# Antibody replacements against a DUF2158 protein

A phenylalanine on one of the target's strands lies where the starting antibody's heavy and light chains meet, touched by side chains from both. The target is a DUF2158 domain-containing protein from Phocaeicola vulgatus, and the binder is an antibody Fv.

Target sequence: MKKENLKVGAIVALKSGGPDMTVIEYPYMENGIPYMDKVKCTWFDKTDNLHEKVFLIANLEDASTNEYDLIPKCKP

Starting design: VH: QVQLQQSGPELVRPGASVKISCKASGYDITKDLLNWVKQRPGQGLEWIGWIYPYVGVTKYNEKFKGKATLTVDKSSSTAFMQLSSLTSEDSAVYFCATSEQGSKHYWGQGTTVTVSS VL: DIVMTQAAFSNPVTLGTSASISCRSSKSLLNYYGITQLYWYLQRPGQSPQLLIYRVSDRFSGVPDRFSGSGSGTDFALRISRVEAEDVGVYYCGQRIRFIYTFGTGTKLELK

Predicted structure:
């Protein structure tokens, strides 16, 4: 995901799959040191508990328009 | 027992600002997003935004960007909403409310803001 | 944005009969886990809203079983069997998708 599109409140998801998350800190700061390739995100788990974790930006994609469907799409 | 206790009613003049509060007790404010909701007299509910008190991060309904500012004081377990450049359209009851976290959900009692000349 | 649509009024009901309130979303409310994030709230006159139903059909703690929710896709309903006087108020559907919250316009339940 492009760094210019990473701002607090952005909606992202893991490229490998996972729930929609929102950015809560970019760049990630540890002991006053900025990690420009990392971002902190929060998400609700299946039971609606909030979690947060630091992610590599390279592992994230834009999820602002994600839609989920239980009905399989017709294959051509 | 969980309670969200909001500050008392406000009577303010157009063009002024007002800051209302929402104090959480019996619940860890850092465990959920805290929402603010507007309700004009005789009208429906309108989501203003949320704050995540753990880190102080906010998200706003676009309609309220520049109008509402959400903050939190974690040490007092109190969230705040400031409304700026008040007009008659801002006269409403304002609620704070938790998000859904499993089967837990709480609303404050509401704070009436009246903007009059 | 996801728009939640409700009629402003239900038909007036007689005490002890059933009422049904509809809500339509402009988009799917499914999350990653396949769970539909549709909520129902009741606001009695002069009170804060209170949660009745979450995830389409799950009753919130303390809500009588005469309240039931149903629906799929983008069409949802709240049913109240054996309506009581304390059920009078405005019913809102709501959603929480991608950290954005929206409410329906509200449906007022009135007694005959």

Every structure here is computed, and every gain, loss or tie is an estimate rather than a measurement. Antibody residues carry H: or L: for the heavy or light chain and are numbered sequentially along each; target residues, such as that phenylalanine, F44, have no prefix. Each variant is compared with the parent, the best design up to that point.

## 1. H:V55T, H:K59R and H:Q101S

Predicted affinity is higher with H:V55T, H:K59R and H:Q101S. In CDR-H2, threonine keeps valine's packing on I24 and adds a hydrogen bond to its backbone, while arginine preserves lysine's bond to the G9 backbone and also reaches I11. In CDR-H3, glutamine only grazes D48 and N49, whereas the smaller serine hydrogen-bonds to D48, with a link between their backbones as well. Any of these could contribute, and all three carry forward.

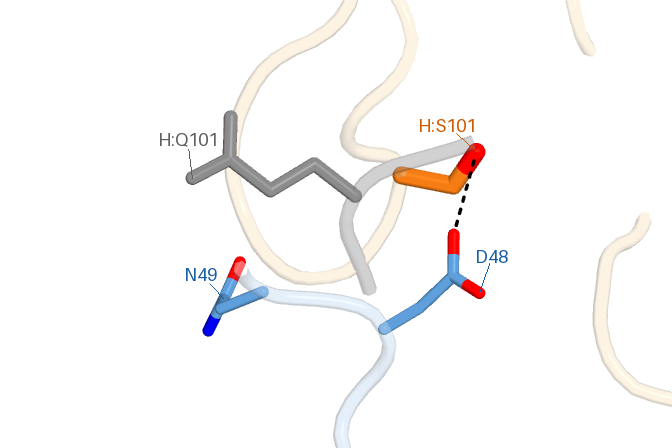
H:Q101S is shown beside D48 and N49, with the old side chain gray, the new one orange and target residues blue. Each close-up shows one of several predicted models, with close polar atoms joined by dashes; the text counts only contacts that most of the models share.

## 2. H:E100Q and L:R98W

Pairing H:E100Q with L:R98W is predicted to impair binding severely. Glutamine keeps the CDR-H3 glutamate's contacts with N49 and L50 and adds F44. In CDR-L3, arginine hydrogen-bonds to the backbones of S64 and N66; tryptophan keeps the N66 bond and gains one to D20, but leaves S64. A rigid, neutral ring may suit this acidic neighborhood less well than a flexible cation.

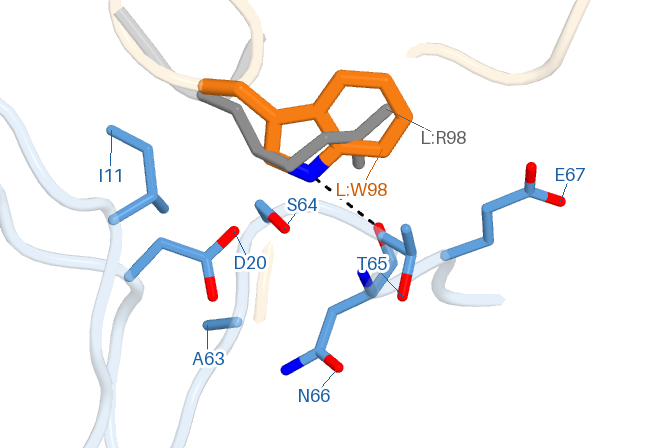
L:R98W is shown with I11, D20 and the stretch from A63 to E67.

## 3. H:E100K, L:Y54R and L:F99L

With H:E100K, L:Y54R and L:F99L, predicted affinity is far lower. The antibody cannot be placed reliably, so its new contacts are unknown. In the parent, L:F99 of CDR-L3 lies against I11, D20, M21, T22 and F44, a surface leucine may cover poorly. The added positive charges, in CDR-H3 and at a framework position near T47 and D48, could also matter.

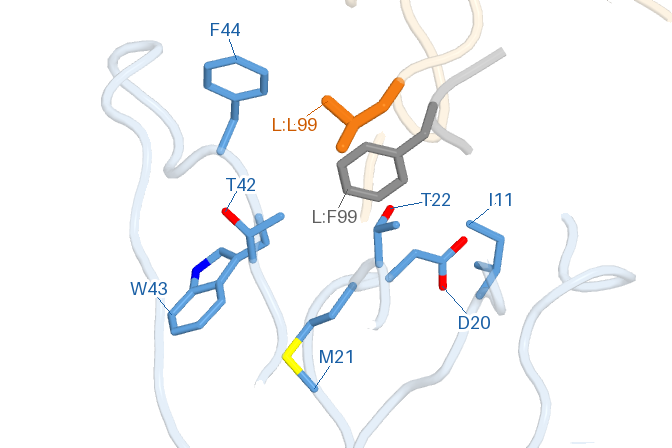
L:F99L is shown among I11, D20 to T22, and T42 to F44.

## 4. H:D32Y and L:S28W

Introducing H:D32Y and L:S28W makes predicted affinity much lower. The CDR-H1 tyrosine, like the aspartate before it, scarcely reaches L50. In CDR-L1, tryptophan trades serine's faint contact with Y68 for packing on D69 and P72. Elsewhere H:T55 loses its hold on I24, so the added bulk may shift the antibody at the expense of existing contacts.

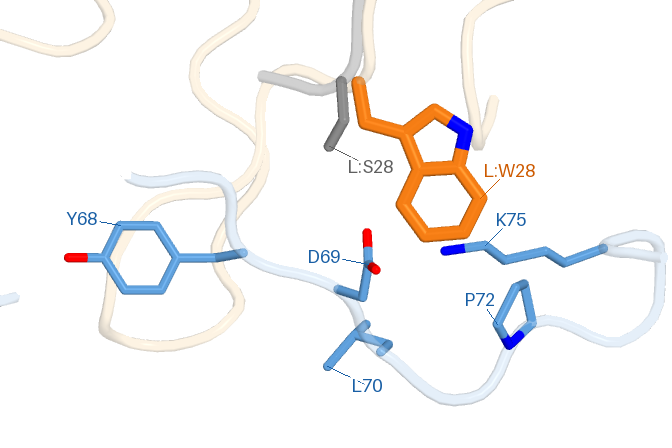
L:S28W is shown near Y68, D69, L70, P72 and K75.

## 5. L:L30V and L:F60Y

L:L30V with L:F60Y is predicted to impair binding. Valine in CDR-L1 still meets Y68, D69 and L70, and neither ring at L:60 in CDR-L2 makes lasting contact with the target. H:T55 again leaves I24, but the local contacts do not explain the decline.

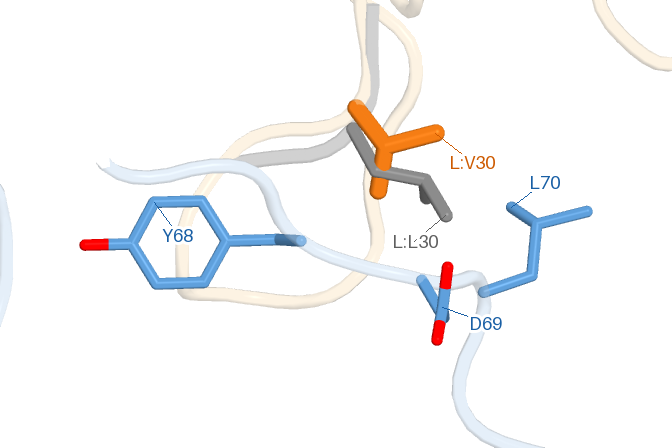
L:L30V is shown against Y68, D69 and L70.

## 6. H:L33F and L:Y54S

The combination of H:L33F and L:Y54S is predicted to improve binding. Leucine in CDR-H1 touches F44, while the broader phenylalanine spans T22, T42, F44 and L50, a good match for this largely nonpolar patch of strands.

The framework serine hardly contacts the target, but removing tyrosine may make room around D48: H:G102 now forms a backbone hydrogen bond with it, and L:R55 settles against T47 and D48. H:E100 gives up N49 and L50. Both replacements enter the parent, their separate shares unknown.

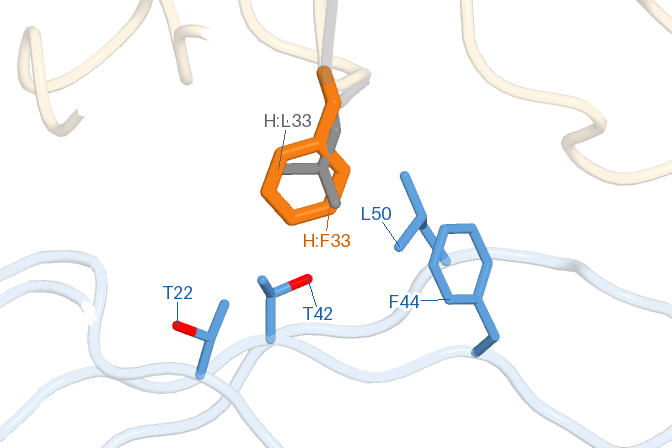
H:L33F is shown with T22, T42, F44 and L50.

## 7. H:V57Y and H:R59E

Predicted affinity is far lower for H:V57Y with H:R59E, both in CDR-H2. Tyrosine retains valine's contacts with V8 and I24 and extends to E25. Glutamate loses arginine's packing on I11 and its bond to the G9 backbone, where a carboxylate cannot serve as a hydrogen-bond donor. That loss is a plausible cause, although the larger ring may contribute.

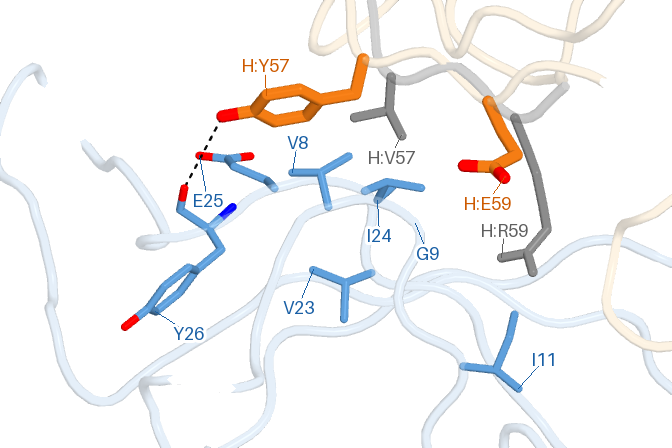
H:V57Y and H:R59E are shown near V8, G9, I11, and V23 to Y26.

## 8. L:L30Y, L:R96Y and L:F99L

Together, L:L30Y, L:R96Y and L:F99L are predicted to impair binding greatly. No dependable arrangement of the complex emerges. The variant removes the CDR-L3 salt bridge from L:R96 to D48, shrinks L:F99 and enlarges the residue facing Y68 to L70. Both CDR-L3 positions border F44 in the parent, so the center of the interface may be disrupted.

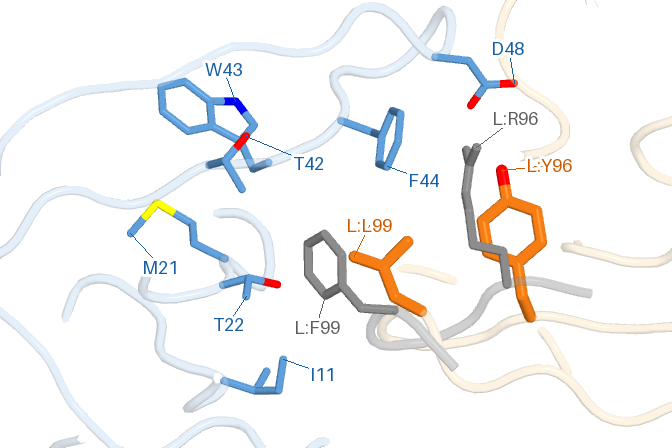
L:F99L and L:R96Y are shown with I11, M21, T22, T42 to F44, and D48.

## 9. H:S101T and L:R96E

H:S101T and L:R96E leave predicted affinity much lower. Threonine touches F44 but lacks serine's bond to the D48 backbone. Glutamate keeps neither arginine's salt bridge with D48 nor its packing on F44, and L:Y39 also loses its bond to D48. Charge repulsion and the loss of these partners around the aspartate are likely explanations.

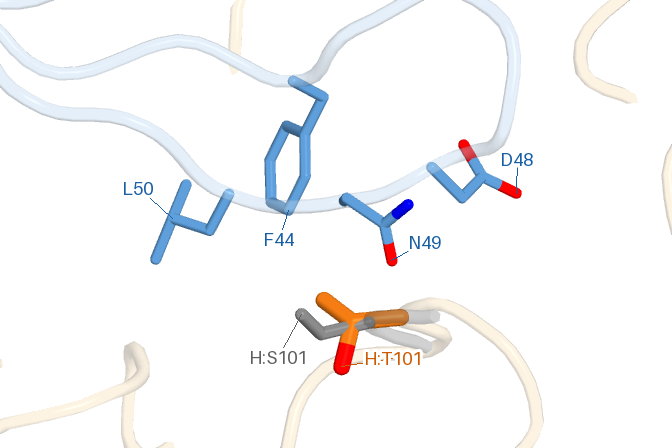
H:S101T is shown beside F44, D48, N49 and L50.

## 10. H:E100D and L:Y32F

Predicted affinity is essentially unchanged by H:E100D and L:Y32F. Either acid at H:100 only brushes D48. In CDR-L1, phenylalanine covers G17, G18, P19 and Y68 just as tyrosine does, suggesting that the ring supplies the useful contact and the hydroxyl is dispensable. The parent is retained.

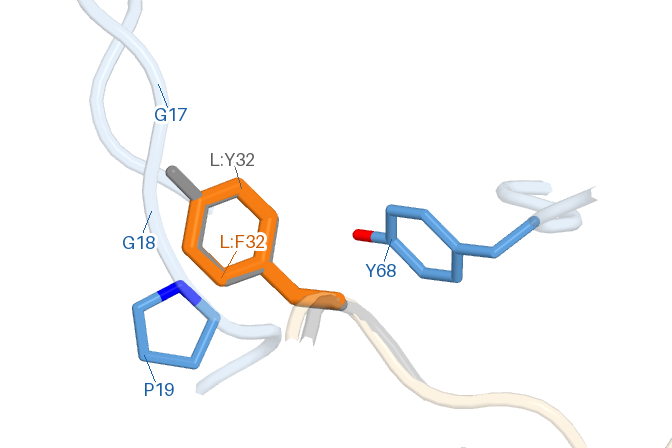
L:Y32F is shown against G17, G18, P19 and Y68.

## 11. H:R59M and L:Y32E

For H:R59M plus L:Y32E, predicted affinity is lower. Methionine cannot reproduce arginine's bond to G9 and barely reaches I11. Glutamate keeps P19 and Y68 and bonds to the D20 backbone, but abandons G17 and G18 and brings its negative charge close to that of D20. H:W50 also leaves T22. Either replacement could account for the decline.

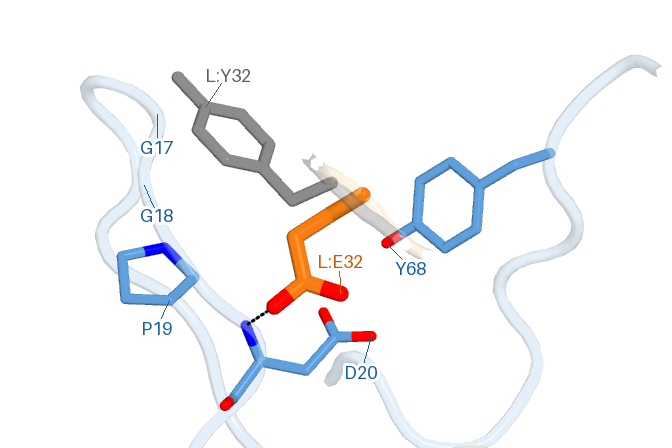
L:Y32E is shown with G17 to D20 and Y68.

## 12. H:S99F, L:Y33W and L:S54T

H:S99F, L:Y33W and L:S54T are predicted to leave binding about the same. Phenylalanine in CDR-H3 loses serine's contact with F44, while tryptophan in CDR-L1 adds F44 to tyrosine's contacts with P19, D45 and K46. These effects may offset each other. Threonine at L:54 stays as marginal to D48 as serine, and none of the three carries forward.

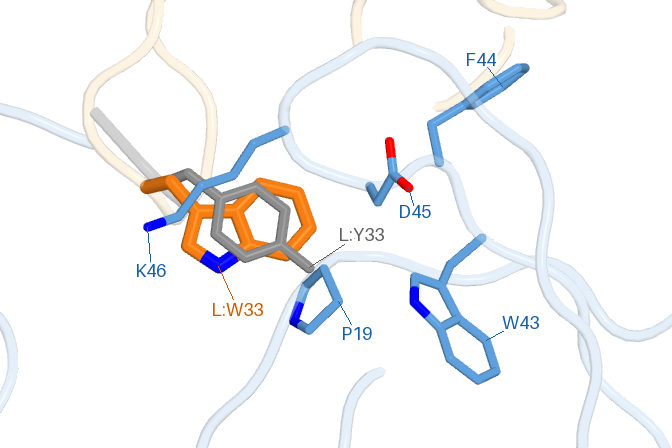
L:Y33W is shown near P19 and W43 to K46.

## 13. H:W50N, H:Y52V and L:R96W

A large drop in predicted affinity follows H:W50N, H:Y52V and L:R96W. The smaller CDR-H2 residues fall out of contact, giving up tryptophan's packing on T22 and tyrosine's packing on I24 and hydrogen bond to E52. Tryptophan at L:96 still meets F44 but cannot form the D48 salt bridge. With losses on both chains, no single replacement can be blamed.

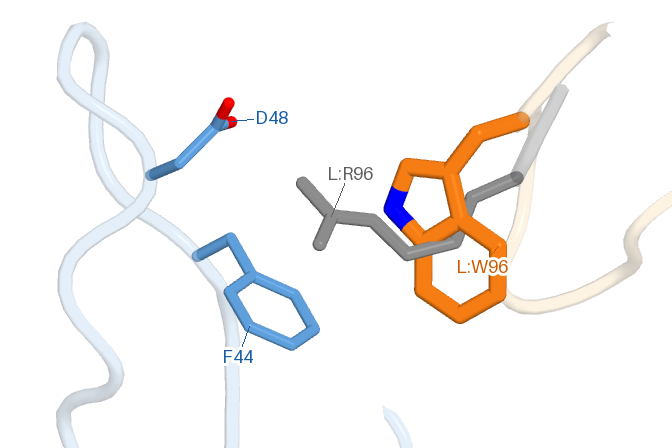
L:R96W is shown with F44 and D48.

## 14. H:F33I and L:R98K

With H:F33I and L:R98K, predicted affinity holds roughly level. Isoleucine keeps F44 and L50 but gives up T22 and T42. Lysine leaves I11, forms a salt bridge with D20 and bonds to the backbones of A63 and N66 instead of S64 and N66. A flexible cation thus appears workable in either form, though a gain at one position could mask a loss at the other. The parent stays.

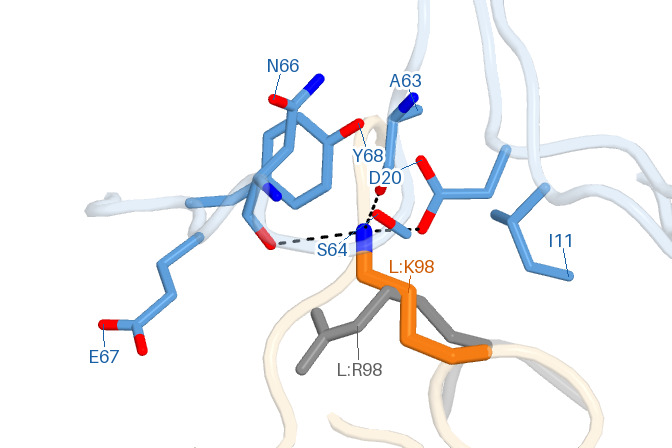
L:R98K is shown among I11, D20, A63, S64, and N66 to Y68.

## 15. H:G102P and L:R98E

Combining H:G102P with L:R98E is predicted to impair binding. Proline in CDR-H3 rests against T47, D48 and N49, but has no amide hydrogen, and glycine's backbone bond to D48 disappears. Glutamate exchanges arginine's bonds to S64 and N66 for bonds to T65 and sits near the like-charged D20. CDR-L1 also loses contact with Y68 and D69, so the new interactions apparently fail to cover the losses.

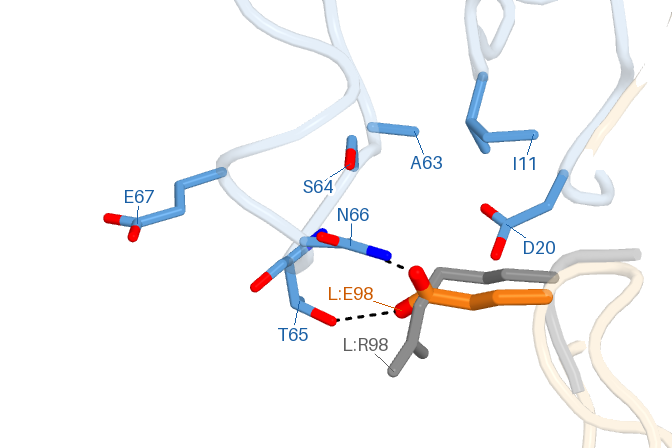
L:R98E is shown with I11, D20, and A63 to E67.

## 16. H:Y54F and L:L30P

There is little change in predicted affinity with H:Y54F and L:L30P. The CDR-H2 tyrosine only skims E25, so little is lost when phenylalanine makes no stable contact. Proline keeps leucine's contacts with D69 and L70 but drops Y68, while a new salt bridge from L:K27 to E67 may compensate. Neither replacement is kept.

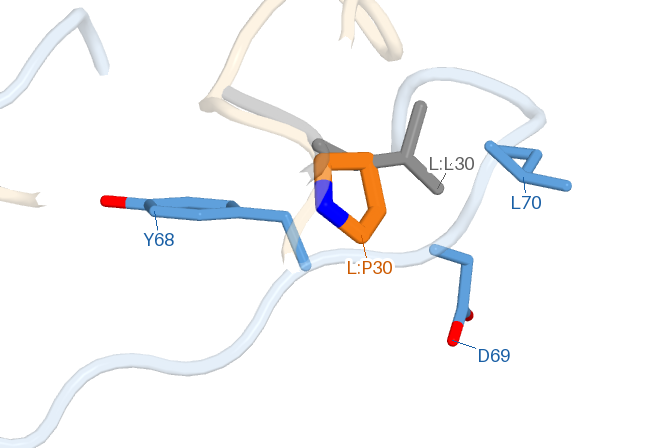
L:L30P is shown beside Y68, D69 and L70.

## 17. H:D28T and H:Y54S

Predicted affinity is higher once H:D28T and H:Y54S are introduced. Position H:28 in CDR-H1 stays clear of the target, and serine at H:54 merely grazes E52. The gains appear nearby: H:K31 now meets E52, and H:Y52 packs against T42 and E52. Removing a bulky ring may let these neighbors approach, and removing a negative charge may help against an acidic target. Both replacements carry forward.

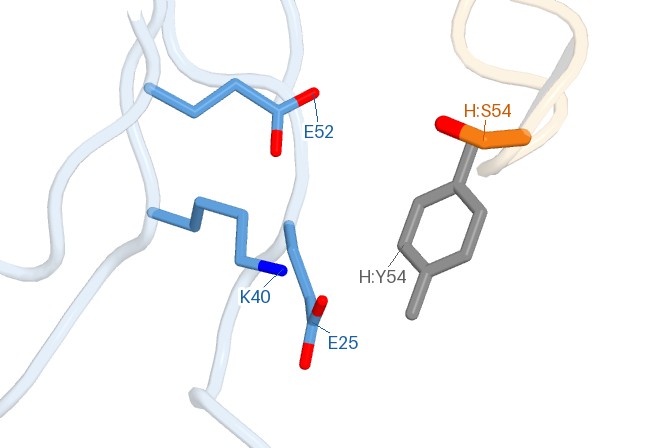
H:Y54S is shown near E25, K40 and E52.

## 18. L:N31M, L:R55Y and L:F99H

L:N31M, L:R55Y and L:F99H are predicted to impair binding sharply. The antibody's position is too uncertain to assign contacts. The CDR-L1 asparagine has little contact with Y68 to lose, but tyrosine in CDR-L2 cannot preserve the salt bridge from L:R55 to D48. Histidine also puts a smaller, polar ring on the surface covered by L:F99. Either of these last two changes could be costly.

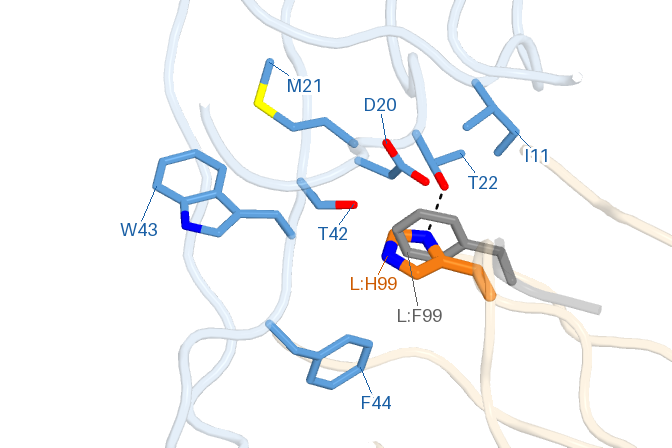
L:F99H is shown among I11, D20 to T22, and T42 to F44.

## The resulting design

Variant 17 is the best overall, with a confidently modelled interface and a predicted affinity far higher than the starting design's. It carries H:D28T, H:L33F, H:Y54S, H:V55T, H:K59R, H:Q101S and L:Y54S.

Final design: VH: QVQLQQSGPELVRPGASVKISCKASGYTITKDFLNWVKQRPGQGLEWIGWIYPSTGVTRYNEKFKGKATLTVDKSSSTAFMQLSSLTSEDSAVYFCATSESGSKHYWGQGTTVTVSS VL: DIVMTQAAFSNPVTLGTSASISCRSSKSLLNYYGITQLYWYLQRPGQSPQLLISRVSDRFSGVPDRFSGSGSGTDFALRISRVEAEDVGVYYCGQRIRFIYTFGTGTKLELK

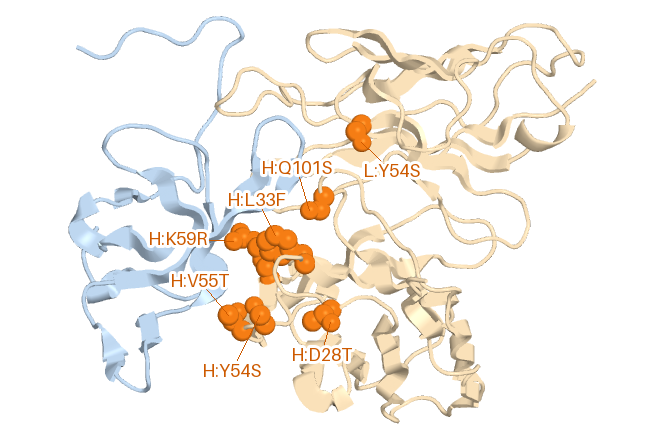
The whole final complex is shown with the target pale blue, the binder pale orange and side chains that differ from the start as orange spheres.

## What the predictions favor

Around F44 and T22, the predictions favor hydrophobic cover from L:F99, H:F33 and H:W50. Every variant replacing L:F99 loses its reliable placement, whereas H:33 appears to accept isoleucine. At D48, they favor arginines at L:96 and L:55, a hydrogen bond from L:Y39, and the small H:S101 and H:G102 for backbone bonding.

Exposed target backbone appears to want hydrogen-bond partners: H:R59 at G9, H:T55 at I24, and arginine or lysine at L:98 near N66. Aromatic rings suit L:32 and L:33 beside P19, and H:Y52 between I24 and E52. Serines at H:54 and L:54 may leave room for neighboring contacts.

The predictions argue against acids at H:59, L:32, L:96 and L:98, against trading the interface arginines for aromatic rings, and against shrinking L:F99 or the H:W50 and H:Y52 pair. Because every variant combines replacements, these preferences for individual positions remain inferences.